Fitting a minibinder to a RimK-like surface

A surface that mixes oily side chains with charged ones poses an awkward problem. A binder has to shield the hydrocarbon from water without burying a charge that has no partner. Our site, on a RimK-like ATPgrasp N-terminal domain-containing protein from Methanomicrobiales archaeon HGW-Methanomicrobiales-3, is such a surface, with leucines and aromatic rings lying beside arginines.

The target: MSEQYGYKTEPYYTILSHELKGEEVSPDSRSVLDASVVPLCLLRASRAGIPVADCVIAQECIRFPAILYGLNYFSCTSGYTVVRDPAAAKDLIRHITNSGKYPYCYQPLSADDDVIEVTVIFGRAGSSDDAVRDCAPRLYAEFRIPLMTLILIRNKDGVRLSAIAPARYPALPPAERSLLRSYLSGQVFL

The starting design, a helical minibinder of 88 residues: QRLEILIFLLSMSKDDFEELMSELLSDQKKLSDEKSEIFLKKLISLRSAIVSAGESEDSDEDSEESSSFFNFLIFQFPLVFSKVFSSQ

Here is the predicted structure of the unmutated complex.
């Protein structure tokens, strides 16, 4: 299991149980669910003023290249797949929808778009990109998920949120593992 | 802030938690920070005690008590935690 708070995990049900008793928790179950379902994640981020990708639901993917997501799918740390032609899209759609049992969405990409993954640790990103450094703390404030992989669409005009993928400590690159340990040391041992 | 960190640590899988704690302990040992090592060992013991209490095979009957105990640790523990470990 690579999802720490993901839907159907023991931590998720523990959070939900406390909320059903009227107790405050962080992250709350709504935030965990919203983060794991791309259209809900983007809607919530957009309402908070965060730039988001165009996302097309329940329509045939006819624009390429595009990022495809299953709507109840929450991938491992690399989190996304770009398709560049209809044949590749059909193969992936069949897989991520379990042969049409589940819906999917797609996010068209322009030629100048670059897809990047950024680890965010309690709202902090190790990126030197100002647009990333601006959106990371805002996304943490909105969702309160301590470890996130942001999937971002970047071009010369800035970044747009594509999705939030789960992150696990052992899967983090060495620099991000060190960042987390340094953060914890500064907050716990003072 | 400390509550969010505590929830993060207690919500990690056992394997992820052990890997993180092992590396934190290694960092503190390299710095010869004995107080931080003792603190981390107490935190490891605390998590083990909480998990054991929640994994009681009578937990269906005690699930409200386990939830109340876990909830106490989530809401109240940052204050208790700070006082117990702030003798540093």
């Amino acid at each position: 299991m690579s999802e720490q708070y993901g839907y159907k995990t023991e931590p998720y049900y523990t959070i939900l149980s406390h909320e059903l008793k009227g107790e405050e928790v962080s992250p709350d179950s709504r935030s965990v669910l919203d983060a794991s379902v791309v259209p809900l994640c983007l809607l919530r981020a957009s309402r908070a003023g965060i730039p988001v990708a165009d996302c097309v639901i329940a329509q045939e993917c006819i624009r390429f290249p595009a990022i495809l997501y299953g709507l109840n799918y929450f991938s491992c740390t690399s989190g996304y797949t770009v398709v560049r032609d209809p044949a590749a899209a059909k193969d992936l759609i069949r897989h991520i929808t379990n042969s049409g049992k589940y819906p999917y969405c797609y996010q068209p990409l322009s030629a100048d778009d670059d897809v990047i993954e950024v680890t965010v640790i309690f709202g902090r990103a190790g990126s030197s990109d100002d647009a990333v450094r601006d959106c990371a703390p805002r996304l943490y404030a909105e969702f309160r998920i301590p470890l996130m992989t942001l999937i971002l669409i970047r071009n010369k005009d800035g970044v747009r949120l594509s999705a939030i993928a789960p992150a696990r400590y052992p899967a983090l690159p060495p620099a991000e593992r060190s960042l987390l340990r340094s953060y914890l040391s500064g907050q716990v041992f003072l | 802030q400390r509550l969010e960190i505590l929830i993060f640590l207690l919500s990690m899988s056992k394997d992820d938690f052990e890997e993180l704690m092992s590396e934190l302990l290694s960092d503190q040992k390299k710095l010869s920070d004995e107080k931080s090592e003792i603190f981390l060992k107490k935190l490891i013991s605390l998590r083990s005690a909480i998990v054991s209490a929640g994994e009681s095979e009578d937990s269906d009957e005690d699930s409200e008590e386990s939830s109340s105990f876990f909830n106490f640790l989530i809401f109240q523990f940052p204050l208790v935690f700070s006082k117990v470990f702030s003798s540093q």

Everything said here about structures and binding comes from computed predictions, not from measurements. Each candidate makes its swaps in the working design, meaning the best one so far, and is compared with it.

What does L24I do? The binder's L24, in its second helix, rests against the target's R181.

Prediction: The modelled interaction gets weaker, and no reliable pose emerges. Isoleucine has the same atoms as leucine but branches next to the backbone, which may suit both the helix and the fit against the arginine less well. We keep the starting design.

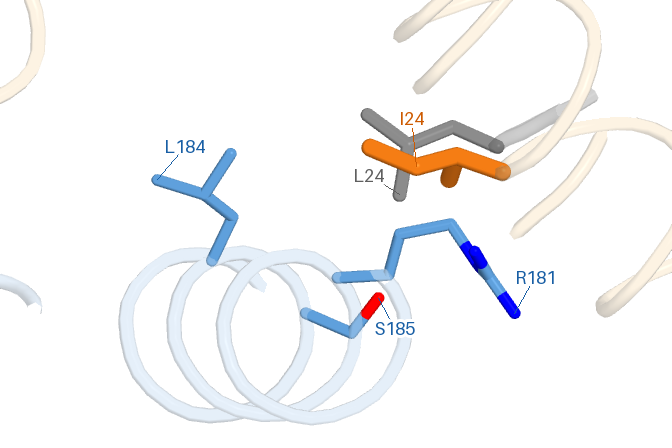
L24I near the target's R181, L184 and S185, with the old side chain in gray, the new one in orange and target residues in blue. In every panel, a dashed line is a polar contact in that particular model; the text counts only contacts that most of the models share.

How does F8L fare? In the binder's first helix, F8 nestles among the target's Q4, F122, P146, L147 and L180, and a backbone hydrogen bond also links it to Q4.

Prediction: Computed binding goes down, and the binder cannot be placed with confidence. Leucine is still hydrophobic, but it probably fills this pocket less completely than a broad, flat ring. F8 stays.

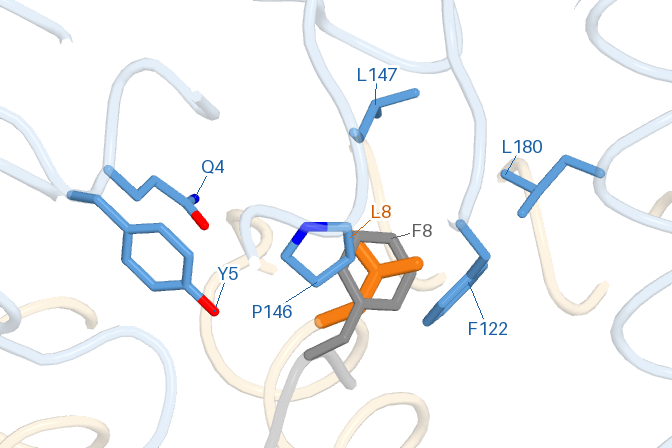
F8L with the target's Q4, Y5, F122, P146, L147 and L180.

What about E19T/E23W? Both glutamates sit in the binder's second helix and form salt bridges with the target's R177. E19 also touches P170, while E23 hydrogen-bonds to Y169 and pairs with R181.

Prediction: This candidate underperforms badly in silico, leaving no trustworthy pose, and is dropped. Removing negative charge opposite the arginines is a plausible cause, though the bulk of tryptophan could also matter. The effects of the two swaps cannot be separated.

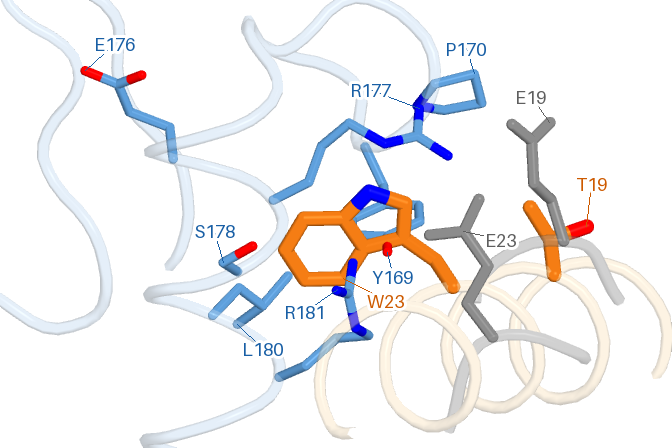
E19T/E23W laid onto the working design's pose, near the target's Y169, P170, R177 and R181.

What happens with R2V/D16F? The binder's R2, in the first helix, hydrogen-bonds to the backbone of the target's Q187. D16, in the second helix, pairs with the target's R168 and lies against P170.

Prediction: The pair is predicted to weaken binding sharply, and the pose becomes uncertain. Valine cannot make the side-chain hydrogen bond and phenylalanine cannot make the salt bridge, so either loss might be responsible. We still have the starting design.

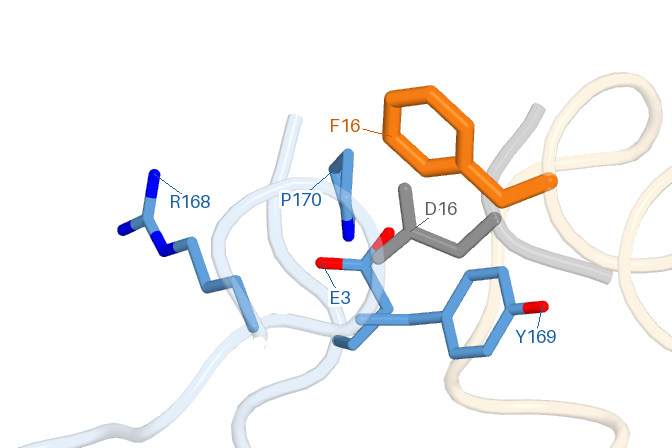
D16F beside the target's E3, R168, Y169 and P170.

Where does L9F/L24M take us? The binder's L9, in the first helix, only grazes the target's L184, and L24 leans on the target's R181.

Prediction: The modelled interaction gets stronger, and this becomes the working design. F9 packs against the target's L184 and V188, while M24 keeps R181 and reaches L184 and F189. The pose shifts, bringing the binder's F8 to L184, F81 to V188 and F85 to F189, while its I5, L20 and S36 lose touch with Y183, L180 and F189, respectively. A larger ring and a flexible, unbranched chain probably cover this oily patch better, but neither swap can take the credit alone.

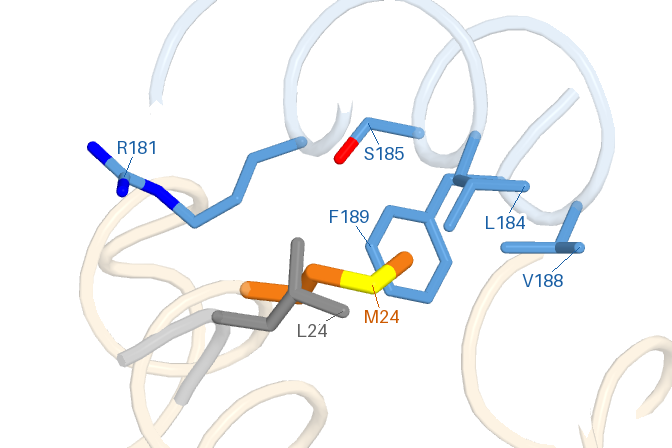
L24M with the target's R181, L184, S185, V188 and F189.

How does F8I compare? The binder's F8 retains its earlier partners and now also touches the target's Y5 and L184.

Prediction: Computed binding falls steeply, with no dependable pose, so F8 remains. As with leucine, hydrophobicity alone seems insufficient. Isoleucine lacks the ring's reach, and its branching may also strain the helix.

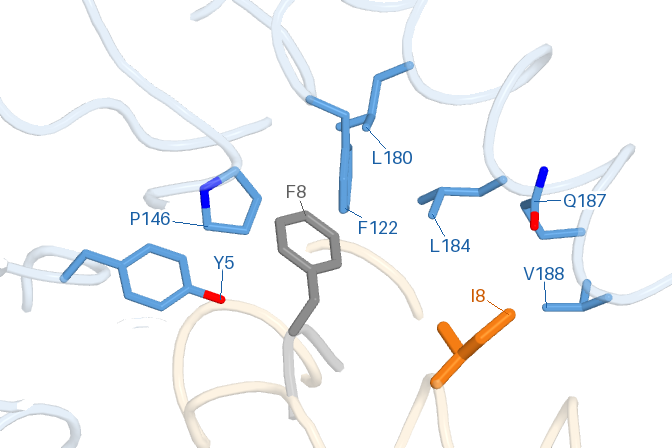
F8I laid onto the working design's pose, among the target's Y5, F122, P146, L180 and L184.

What does F85M change? F85, in the binder's fourth helix, lies against the target's F189.

Prediction: The swap is predicted to be neutral. M85 makes no lasting contact with the target, but the binder's L25 now meets F189, which may make up the difference. The working design keeps F85.

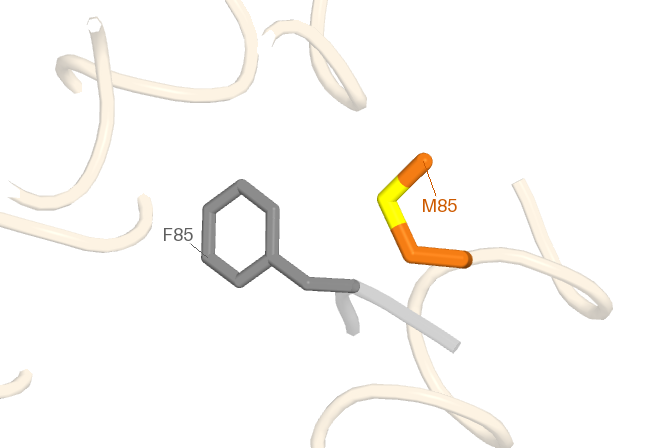
F85M, with the old binder laid onto the new pose and no target residue close enough to be drawn.

And L3Q/M12K? The binder's L3, in the first helix, has no consistent target partner. M12, in the loop that follows, just brushes the target's Q4 and Y169.

Prediction: The pair is predicted to be strongly deleterious, and no convincing pose is found. The sparse contacts do not explain this. The hydrophobic side chains might support the binder's own fold, or lysine might be unwelcome near the target's arginines. Neither swap is kept.

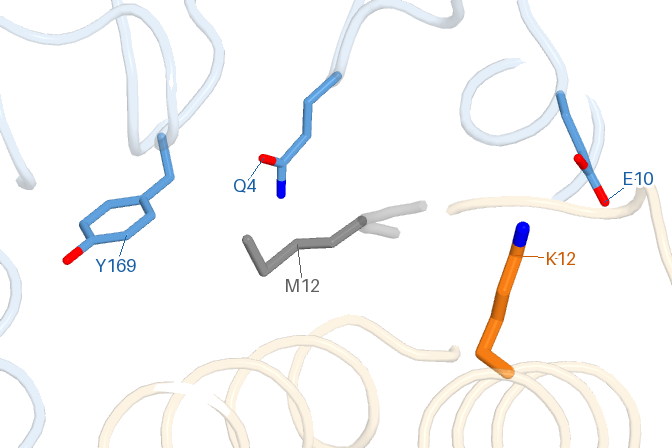
M12K laid onto the working design's pose, near the target's Q4, E10 and Y169.

What is the effect of Q1S? Q1, at the binder's very tip, currently hydrogen-bonds to the target's Q187.

Prediction: Computed binding is about the same. S1 has no steady partner, which suggests that this bond is worth little, as is common at a mobile chain end where water competes. Q1 stays.

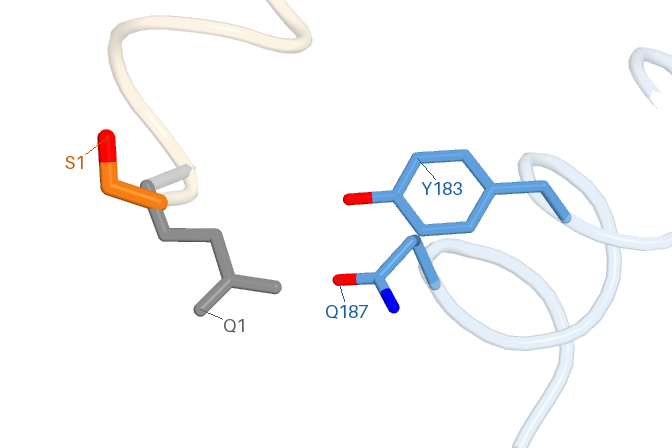
Q1S beside the target's Y183 and Q187.

What comes of F8Q? The binder's F8 still occupies the pocket lined by the target's F122, P146, L147, L180 and L184.

Prediction: The modelled interaction gets much weaker, and the placement is unreliable. Glutamine's amide would give up water for mostly nonpolar surroundings, besides filling less space than the ring. Phenylalanine is retained.

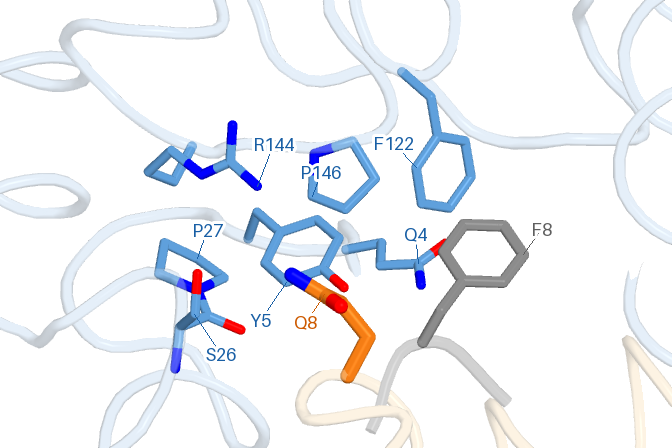
F8Q laid onto the working design's pose, near the target's Q4, Y5, F122, R144 and P146.

How about E19T/D27V? Along the binder's second helix, E19 pairs with the target's R177 and touches Y169 and P170. D27 lies against the target's R181 and forms a salt bridge with it.

Prediction: This candidate is predicted to weaken binding greatly, yields no credible pose and is set aside. It removes acidic partners from the arginines and adds side chains that helices tend to disfavor. E19T has now appeared in two poor pairs, but never alone, so its share of the damage is unknown.

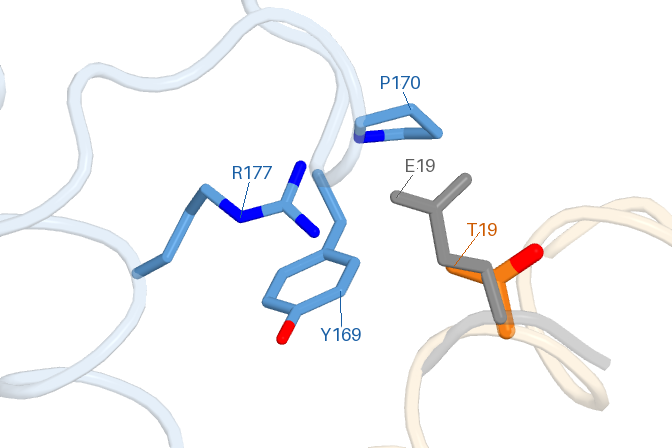
E19T with the target's Y169, P170 and R177.

What follows from S13Q/Q28L? Both positions are in binder loops. S13 has no regular contact, whereas Q28 hydrogen-bonds to the target's S185 and touches F189.

Prediction: The candidate underperforms in silico and is not kept. Q13 only skims the target's S2, E3 and R168, and L28 finds no stable partner. The pose moves so that the binder's F39 meets V188 and F189, while its M24 and F85 leave F189 and its F81 leaves V188. The lost hydrogen bond and rearranged packing may both contribute.

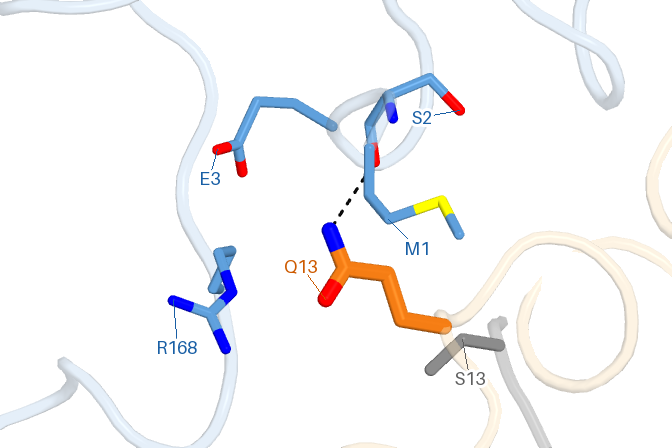
S13Q near the target's M1, S2, E3 and R168.

What does P78K do? P78 sits within the binder's fourth helix and makes no sustained contact with the target.

Prediction: Computed binding goes up, and P78K joins L9F/L24M in the working design. K78 forms a salt bridge with the target's E19 and packs against F189 and L190. As the pose shifts, the binder's L3 reaches the target's L20, its I5 reaches F189 and its L10 reaches Y12, while its F8 and S11 let go of Q4. Lysine seems well suited here, with a hydrocarbon stem for the oily residues and a charged tip for the glutamate. Removing proline may also regularize the helix.

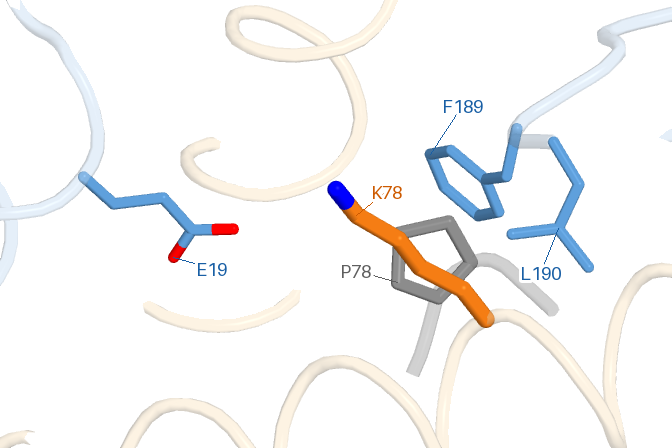
P78K with the target's E19, F189 and L190, the old binder laid onto the new pose.

How does M12H/M24N turn out? The binder's loop residue M12 now has no steady contact, while M24 packs against the target's R181, L184 and S185.

Prediction: The pair is predicted to be severely deleterious, with no well-defined pose, so both methionines stay. Short, polar asparagine is probably a poor substitute against L184. However, M12 was also replaced in an earlier poor pair, so it may matter in a way that its contacts do not reveal.

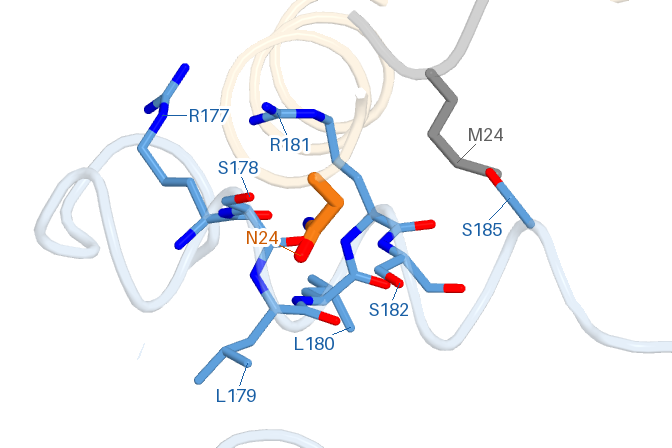
M24N laid onto the working design's pose, near the target's R177, L180, R181 and S185.

What about D58E? D58 lies in a binder loop with no persistent target contact.

Prediction: The modelled interaction is essentially unchanged, and D58 stays. E58 finds no partner either, as one might expect of a conservative swap outside the interface. The binder's R2 gains a hydrogen bond to the backbone of the target's V188, with no evident benefit.

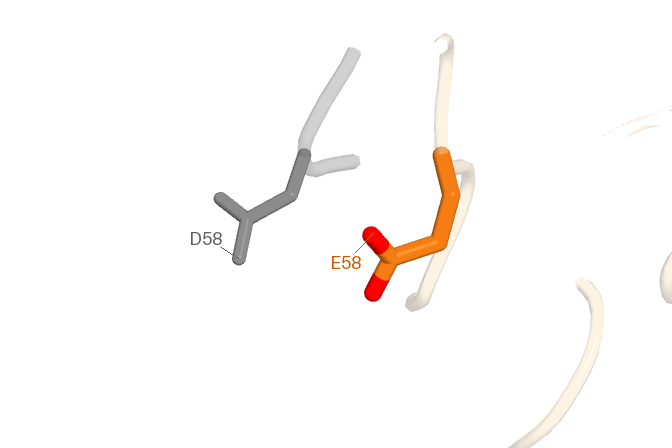
D58E, with the old binder laid onto the new pose and no target residue near enough to show.

What happens with E23D? The binder's E23 hydrogen-bonds to the target's Y169, packs against Y169 and R181, and forms salt bridges with R177 and R181.

Prediction: The candidate performs about equally in silico, so E23 is kept. D23 preserves the hydrogen bond, the packing and the R177 bridge, but loses the bridge to R181. The binder's K78 also loses its bridge to the target's E19, and its F85 leaves S185. The remaining network apparently suffices, which cautions against crediting the effect of P78K to its salt bridge alone.

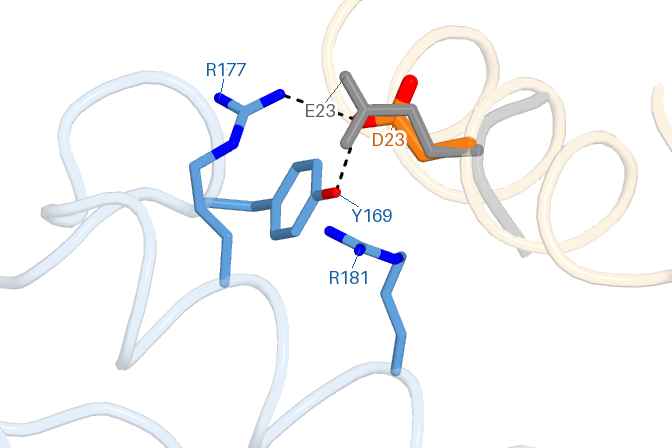
E23D with the target's Y169, R177 and R181.

The best design overall carries L9F/L24M/P78K. It far outperforms the starting design in silico, and its interface is predicted with confidence.

Its sequence: QRLEILIFFLSMSKDDFEELMSEMLSDQKKLSDEKSEIFLKKLISLRSAIVSAGESEDSDEDSEESSSFFNFLIFQFKLVFSKVFSSQ

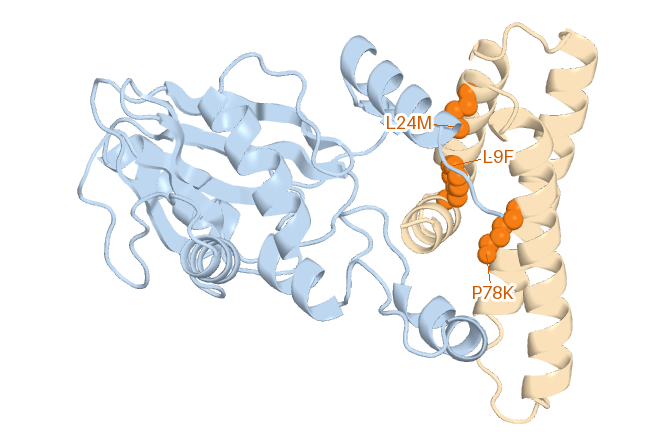
The whole final complex, with the target in pale blue, the binder in pale orange and the side chains that differ from the start as orange spheres.

So what does this target want? The predictions favor a hydrophobic center built on the binder's F8, whose ring fits among the target's F122, P146, L147 and L184. Beside it, they favor the combination of an aromatic F9, against L184 and F189, and a flexible M24, against R181, L184 and S185. The binder's I5 and L20 also pack around L184. On the fourth helix, lysine is preferred to proline at position 78, where it reaches the target's E19, F189 and L190.

They also favor an acidic face on the second helix, with the binder's D16, E19, E23 and D27 opposite the target's R168, R177 and R181. Aspartate serves about as well as glutamate at 23, though the evidence for needing these charges comes only from paired swaps. Positions 1, 58 and 85 tolerate the swaps tried.

The models argue against smaller or polar side chains at binder position 8, isoleucine at 24 and stripping charge from the acidic face. Paired swaps also suggest caution with asparagine at 24, leucine at 28 and polar replacements for M12.